The starting design was an antibody Fv modelled against a BLUF domain-containing protein from Aureimonas. All structures and binding effects described here were computed, and none was measured experimentally.

Target sequence: MLIRLTYASLLAHDCGPTCINDIVALSAPANQSRGITGVLAVDGERVLQILEGPKEAVVQLYEHIRKDDRHHGVVELDRAIIKAPHFEAWGMVKRSMADAVMLSETL

Starting design: VH: QVELVQSGAEVKKPGESLKISCKGSGYTSTLYYIGWVRQAPGKGLEWMGEIFPKLDLIEYSPSFQGQVTISADKSISTAYLQWSSLKASDTAMYYCARGSFLLYYLDYWGQGTLVTVSS VL: DIALTQPASVSGSPGQSITISCTGTSSNIGRYNYVSWYQQHPGKAPKLMIYEVSKRASGVSNRFSGSKSGNTASLTISGLQAEDEADYYCSSGVGPFGSVVFGGGTKLTVL

Residues were numbered sequentially along each chain, without an antibody numbering scheme. VH covered a largely hydrophobic surface. In CDR-H3, Leu102 lay against target Leu48, Met97 and Val101, with Leu103 beside it on target Ala98 and Val101. VH Phe52, Lys54 and Phe101 gathered around target Leu77, while VH Ser29, Leu31 and Ser100 met the helical target residue Glu105. VL faced a more polar patch, where Arg31 and Tyr32 engaged target Glu45, and Tyr34 engaged target Asp43 and Arg46.

## Mutant 1: VH p.Ser100Arg

Predicted affinity decreased after VH p.Ser100Arg, relative to the starting design. The serine had hydrogen-bonded to target Glu105. Arginine could in principle pair with that carboxylate, but no reliable pose emerged to explain why it fared worse here.

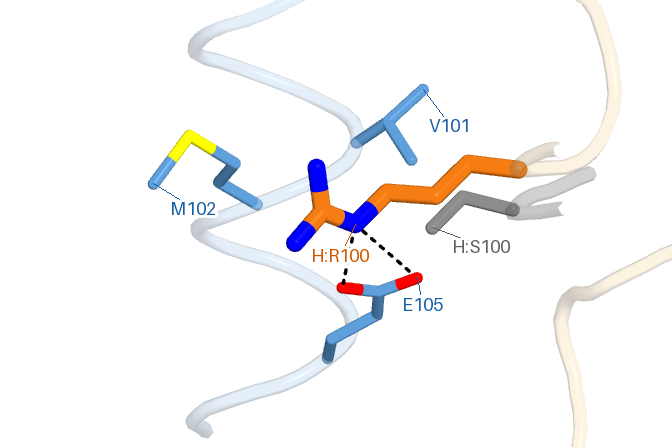
VH p.Ser100Arg near target Val101, Met102 and Glu105, with the old side chain gray, the new one orange and target residues blue. Throughout, dashed lines are the polar contacts of just the one model drawn; the text follows the consensus of the predictions, so the two can differ.

## Mutant 2: VH p.Tyr104Asp

The modelled grip on the target loosened with VH p.Tyr104Asp. The tyrosine had rested against target Arg46, and the mutant could not be placed with confidence. A complementary charge was apparently no substitute for the ring's packing surface.

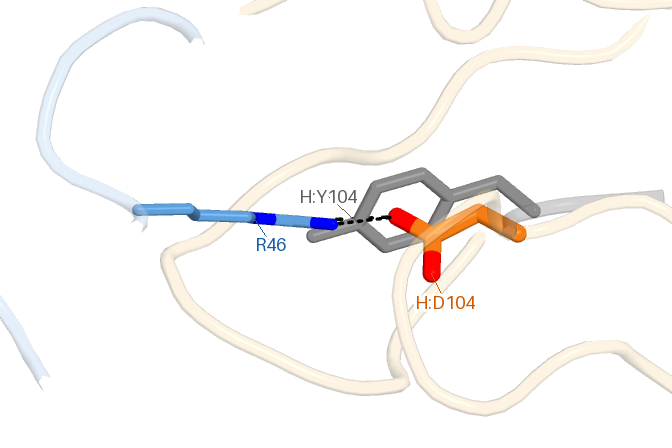
VH p.Tyr104Asp beside target Arg46.

## Mutant 3: VH p.Leu55Glu

With VH p.Leu55Glu, predicted recognition of the target was far poorer than in the starting design. This CDR-H2 leucine had touched Val75 on a target strand. The new pose was uncertain, but a carboxylate would plausibly be unwelcome against a hydrophobic residue and next to target Glu76.

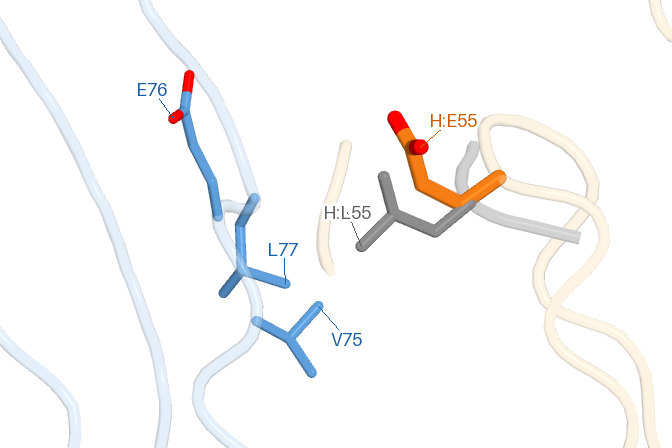
VH p.Leu55Glu, laid onto the earlier design's pose, with target Val75, Glu76 and Leu77.

## Mutant 4: three VH swaps

For VH p.Leu55Glu, p.Ser100Arg and p.Tyr104Phe together, the computed verdict was an impaired binder. The original residues had contacted target Val75, Glu105 and Arg46, respectively, and their replacements had no dependable placement. The first two swaps had each been unfavorable alone, but the phenylalanine's effect could not be separated. The starting design was retained.

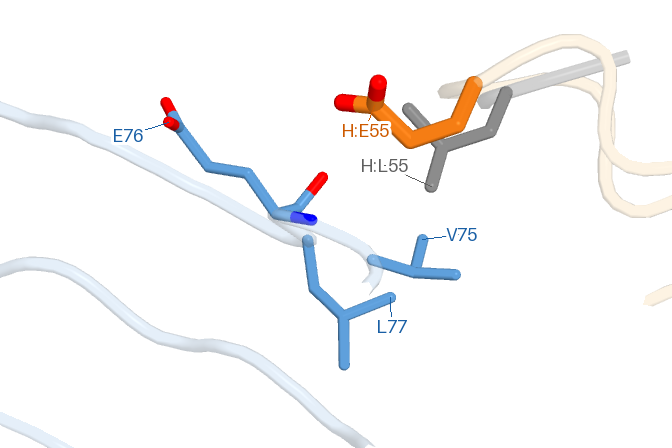
VH p.Leu55Glu near target Val75, Glu76 and Leu77.

## Mutant 5: VL p.Tyr34Ala

Binding was evaluated for VL p.Tyr34Ala, which was predicted to help. The CDR-L1 tyrosine had packed against and hydrogen-bonded to target Asp43 and Arg46, whereas alanine made no lasting contact. However, VL Tyr32 now lay against target Asp43 and Gly44, and VL Asn33 gained a backbone hydrogen bond to that aspartate, suggesting that the smaller residue let the loop settle differently. VH Leu31 left target Ser104 and Glu105, and VH Phe52 left target Leu77. This became the best design so far.

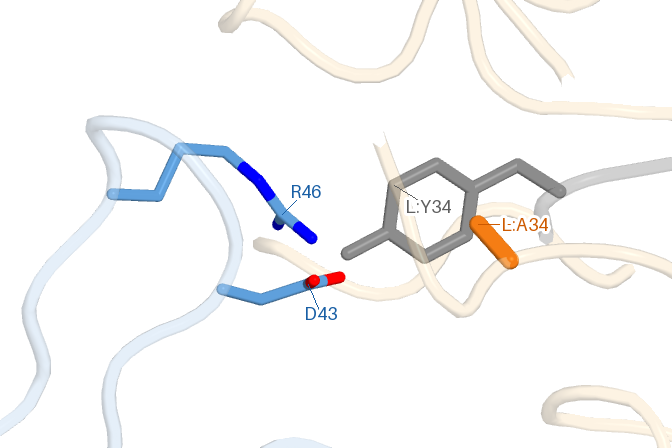
VL p.Tyr34Ala beside target Asp43 and Arg46.

## Mutant 6: VH p.Leu31Gly

Following VH p.Leu31Gly, predicted affinity fell sharply relative to the best design so far. In that design, this CDR-H1 leucine rested on target Leu77. Glycine removed the side chain and probably made the loop more flexible, and no convincing pose remained.

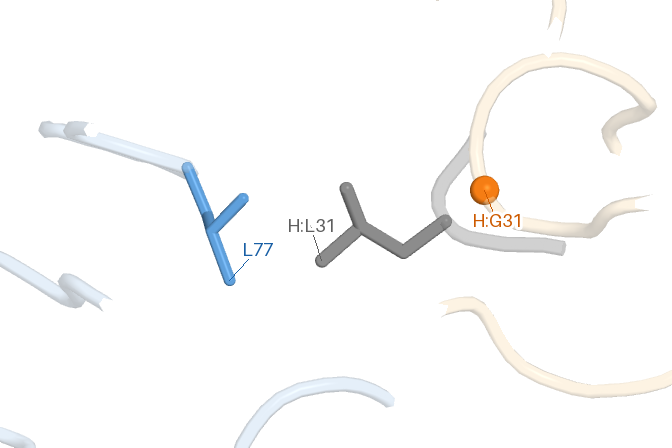
VH p.Leu31Gly beside target Leu77.

## Mutant 7: VL p.Pro96Gly

The computed grip of the VL p.Pro96Gly mutant neither tightened nor loosened appreciably. The CDR-L3 proline had packed against target Leu10 and Arg46, while glycine only grazed these and Glu45. New contacts of VH Phe101 with target Ala8 and VH Leu102 with target Val101 may have compensated. The swap was not kept.

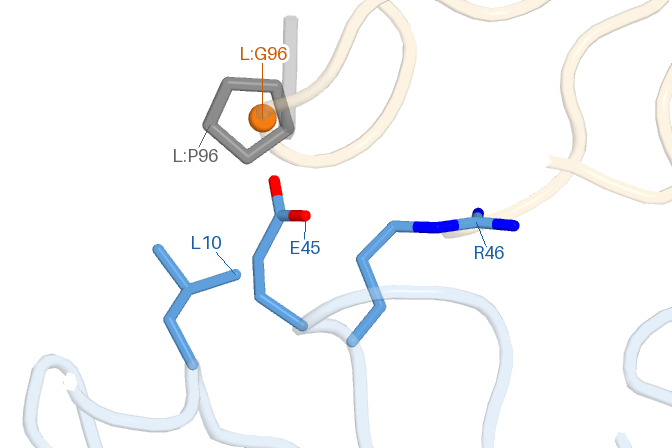
VL p.Pro96Gly near target Leu10, Glu45 and Arg46.

## Mutant 8: VH p.Phe101Met

In the VH p.Phe101Met mutant, modelled recognition was much poorer than in the best design so far. Phenylalanine had leaned on target Leu77, and the methionine variant found no well-defined pose. Since both are hydrophobic, the ring's shape and rigidity probably mattered.

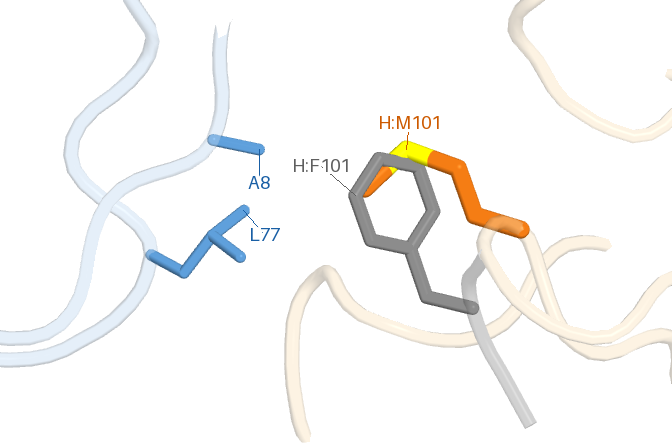
VH p.Phe101Met with target Ala8 and Leu77.

## Mutant 9: three VH swaps

VH p.Leu31Lys, p.Leu102Ile and p.Tyr104Pro together gave a binder predicted to be roughly equivalent. VH Lys31 exchanged packing on target Leu77 for a hydrogen bond to the backbone of target Ser104. VH Ile102 still touched target Arg46, Leu48 and Met97, but lost target Ala8 and the backbone hydrogen bond to the arginine. VH Pro104 likewise packed against that arginine without the former hydrogen bond. New contacts of VH Tyr32 with target Glu105 and VL Tyr32 with target Arg46 may have offset these losses. None of the swaps was carried forward.

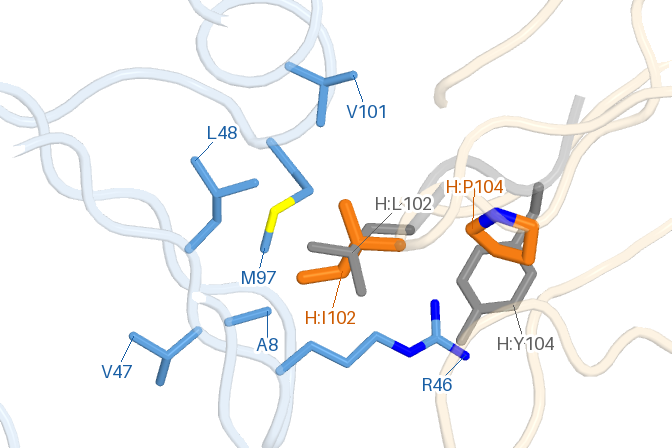
VH p.Leu102Ile and p.Tyr104Pro among target residues including Ala8, Arg46, Leu48 and Met97.

## Mutant 10: swaps in both chains

The combination of VH p.Leu31Ala, VH p.Leu102Arg and VL p.Arg31Asn hurt predicted binding severely. It shortened a side chain on target Leu77, introduced a charge where leucine had met target Ala8, Arg46, Leu48 and Met97, and removed the salt-bridge partner of target Glu45. Any of these could have contributed, and no trustworthy pose was obtained.

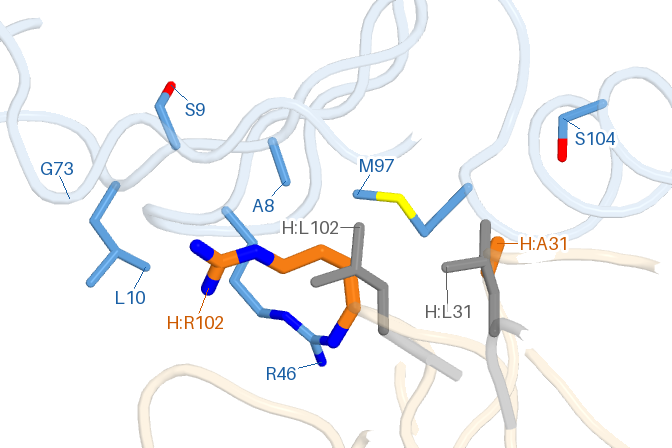
VH p.Leu102Arg and p.Leu31Ala with target residues including Ala8, Arg46, Met97 and Ser104.

## Mutant 11: VH p.Ser100Arg

When VH p.Ser100Arg was made in the design carrying VL Ala34, predicted affinity increased. The serine's hydrogen bond to target Glu105 became a salt bridge, and the longer side chain packed along target Val101 and Glu105. The same swap had been unfavorable in the starting design, so the rearrangement accompanying VL Ala34 may have helped accommodate it. This mutant became the best design so far.

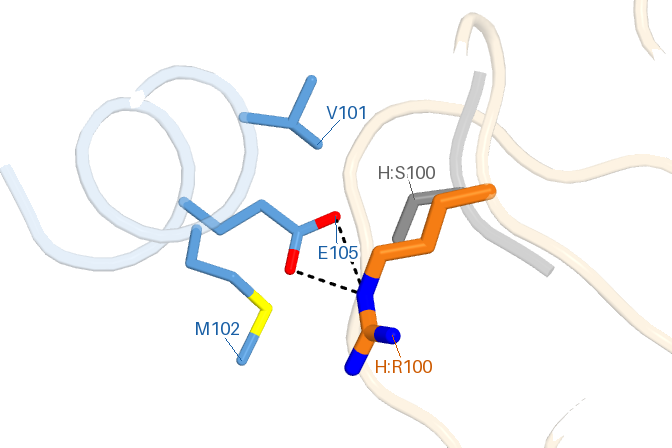
VH p.Ser100Arg beside target Val101, Met102 and Glu105.

## Mutant 12: VL p.Pro96Gly

With VL p.Pro96Gly repeated in this background, the modelled grip loosened. Proline's packing against target Leu10 and Glu45 gave way to a backbone hydrogen bond with the glutamate. VH Phe101 gained contact with target Ala8, and VL Phe97 with target Ala8 and Ser9. However, VL Glu52 and Lys55 lost hydrogen bonds to target Ser96, and the lysine lost its salt bridge to target Asp99, which may explain why a previously neutral swap now carried a cost.

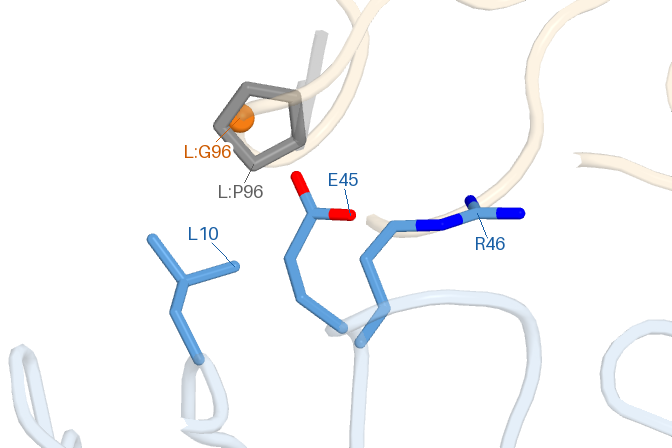
VL p.Pro96Gly beside target Leu10, Glu45 and Arg46.

## Mutant 13: swaps in both chains

With VH p.Arg100Asp, VL p.Ala34Tyr and VL p.Val94Ala, predicted recognition was far poorer than in the best design so far. Beforehand, VL Ala34 had only brushed target Asp43, VL Val94 had made no stable contact, and VH Arg100 had paired with target Glu105. Repulsion between the new aspartate and that glutamate was a plausible cause, although the swap was not isolated and the pose was unresolved.

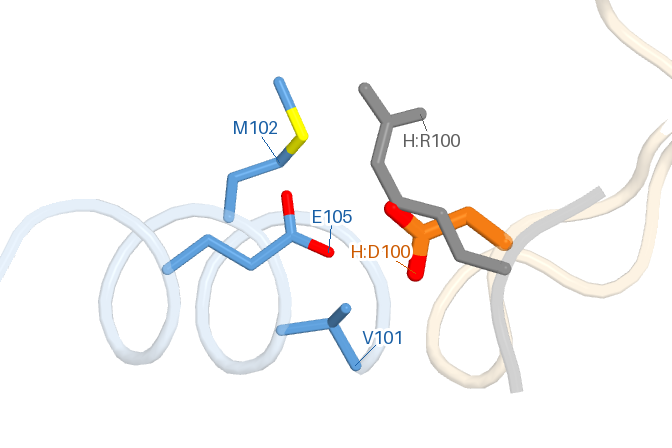
VH p.Arg100Asp, laid onto the earlier design's pose, with target Val101, Met102 and Glu105.

## Mutant 14: VH p.Leu103Val

The computed verdict on VH p.Leu103Val was an essentially equivalent binder. Like leucine, valine touched target Met97, Ala98 and Val101, suggesting that this helical patch tolerated a smaller aliphatic group. VL Glu52 also came close to the like-charged target Asp99. Leucine was retained.

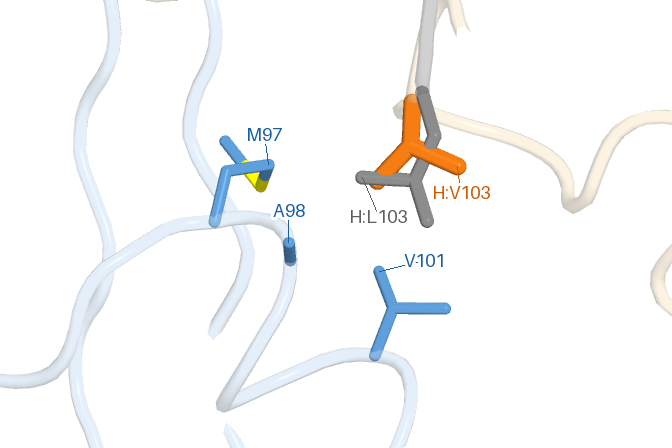
VH p.Leu103Val with target Met97, Ala98 and Val101.

## Mutant 15: VL p.Pro96Asp

Binding was modelled for VL p.Pro96Asp, which weakened it. Aspartate made a backbone hydrogen bond to target Arg46 but gave up proline's packing on target Leu10 and Glu45. The lost packing, or an added negative charge near that glutamate, may have outweighed the new bond.

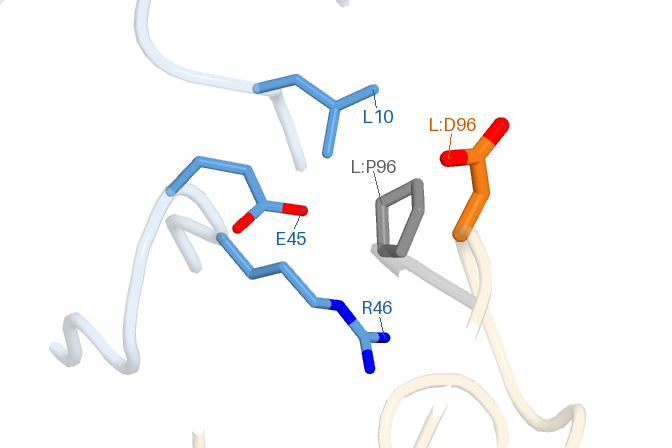
VL p.Pro96Asp near target Leu10, Glu45 and Arg46.

## Mutant 16: VL p.Tyr32Phe

After VL p.Tyr32Phe, predicted affinity dropped far below that of the best design so far. Tyrosine had lain across target Asp43, Gly44 and Glu45 and hydrogen-bonded to the glutamate. Phenylalanine lacked that bond and shifted onto target Glu45 and Arg46. Elsewhere, VH Ser29 gained contact with target Glu105, while VL Glu52 lost its hydrogen bond to target Ser96. The hydroxyl appeared to anchor the ring on this acidic turn.

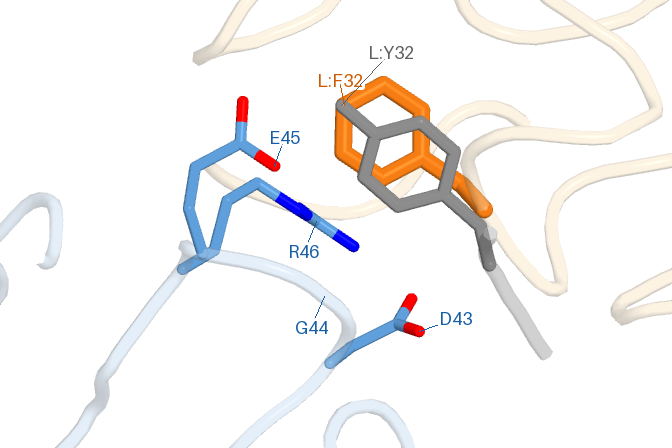
VL p.Tyr32Phe with target Asp43, Gly44, Glu45 and Arg46.

## Mutant 17: swaps in both chains

With VH p.Tyr33Thr, VL p.Ala34Tyr and VL p.Pro96Gly combined, the predicted grip tightened. Neither residue at VH position 33 held a steady target contact. The restored VL Tyr34 packed against target Asp43 and Arg46 and hydrogen-bonded to the aspartate, while VL Gly96 traded proline's packing for a backbone hydrogen bond to target Glu45.

VH Ser29 gained a hydrogen bond to target Glu105, and VH Leu31 returned to target Ser104 and Glu105. The contacts acquired by VL Tyr32 and Asn33 in mutant 5 disappeared. No single swap could be credited, and all three passed into the best design so far.

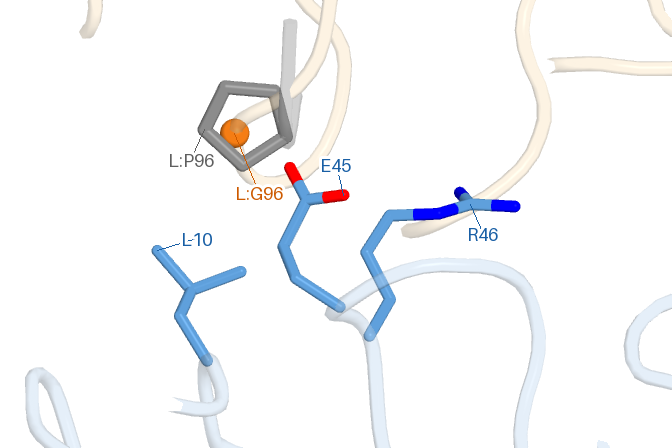
VL p.Pro96Gly with target Leu10, Glu45 and Arg46.

## Mutant 18: VL p.Val94Ala

In the VL p.Val94Ala mutant, predicted recognition improved over the best design so far. Neither valine nor alanine at this CDR-L3 position contacted the target consistently, and VL Tyr34 lost its hydrogen bond to target Asp43, so the contacts did not explain the gain. The swap was kept.

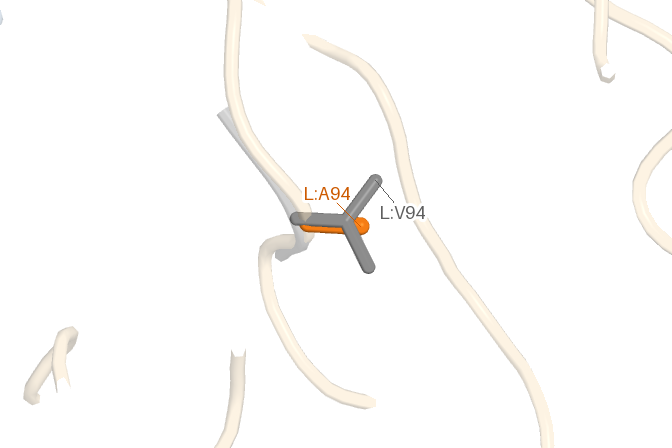
VL p.Val94Ala, with no target residue close enough to be drawn.

## Final design and target preferences

Mutant 18 was the best design overall, with a confidently modelled interface and far better predicted binding than the start. It carried VH p.Tyr33Thr and p.Ser100Arg with VL p.Val94Ala and p.Pro96Gly, and VL position 34 had returned to tyrosine.

Final design: VH: QVELVQSGAEVKKPGESLKISCKGSGYTSTLYTIGWVRQAPGKGLEWMGEIFPKLDLIEYSPSFQGQVTISADKSISTAYLQWSSLKASDTAMYYCARGRFLLYYLDYWGQGTLVTVSS VL: DIALTQPASVSGSPGQSITISCTGTSSNIGRYNYVSWYQQHPGKAPKLMIYEVSKRASGVSNRFSGSKSGNTASLTISGLQAEDEADYYCSSGAGGFGSVVFGGGTKLTVL

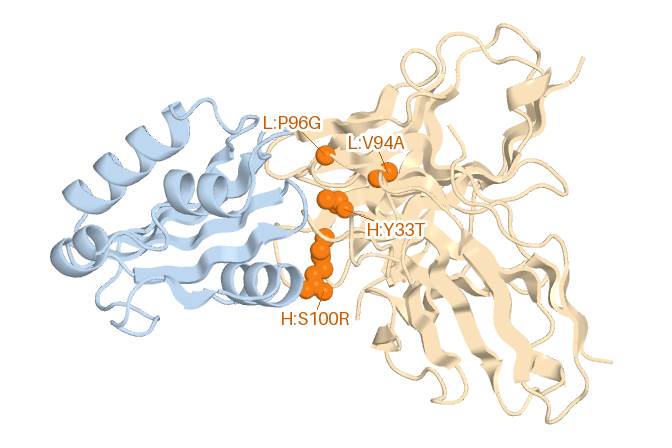
The final complex, with the target pale blue, the binder pale orange and side chains that differ from the start as orange spheres.

The predictions favored a hydrophobic center supplied by VH. An aromatic residue at position 101 met target Ala8 and Leu77, aliphatic residues at 102 and 103 covered target Leu48, Met97, Ala98 and Val101, and leucine at 55 met target Val75. VH position 104 suited a ring able to pack against target Arg46, and VH position 31 fared best with a long side chain.

Around this center, the models favored partners for two target glutamates. Glu105 was held by VH Ser29 and Arg100, and Glu45 by VL Arg31, the hydroxyl of VL Tyr32 and the backbone of VL Gly96. Alongside, VL Phe97 covered target Ala8, Ser9 and Leu10.

The predictions disfavored acidic residues at VH 55, VH 104 and VL 96, and probably at VH 100. They also penalized glycine at VH 31 and loss of the VH Phe101 ring or the VL Tyr32 hydroxyl. Preferences for arginine at VH 100, tyrosine at VL 34 and glycine at VL 96 depended on the surrounding sequence, so those choices were best judged in combination.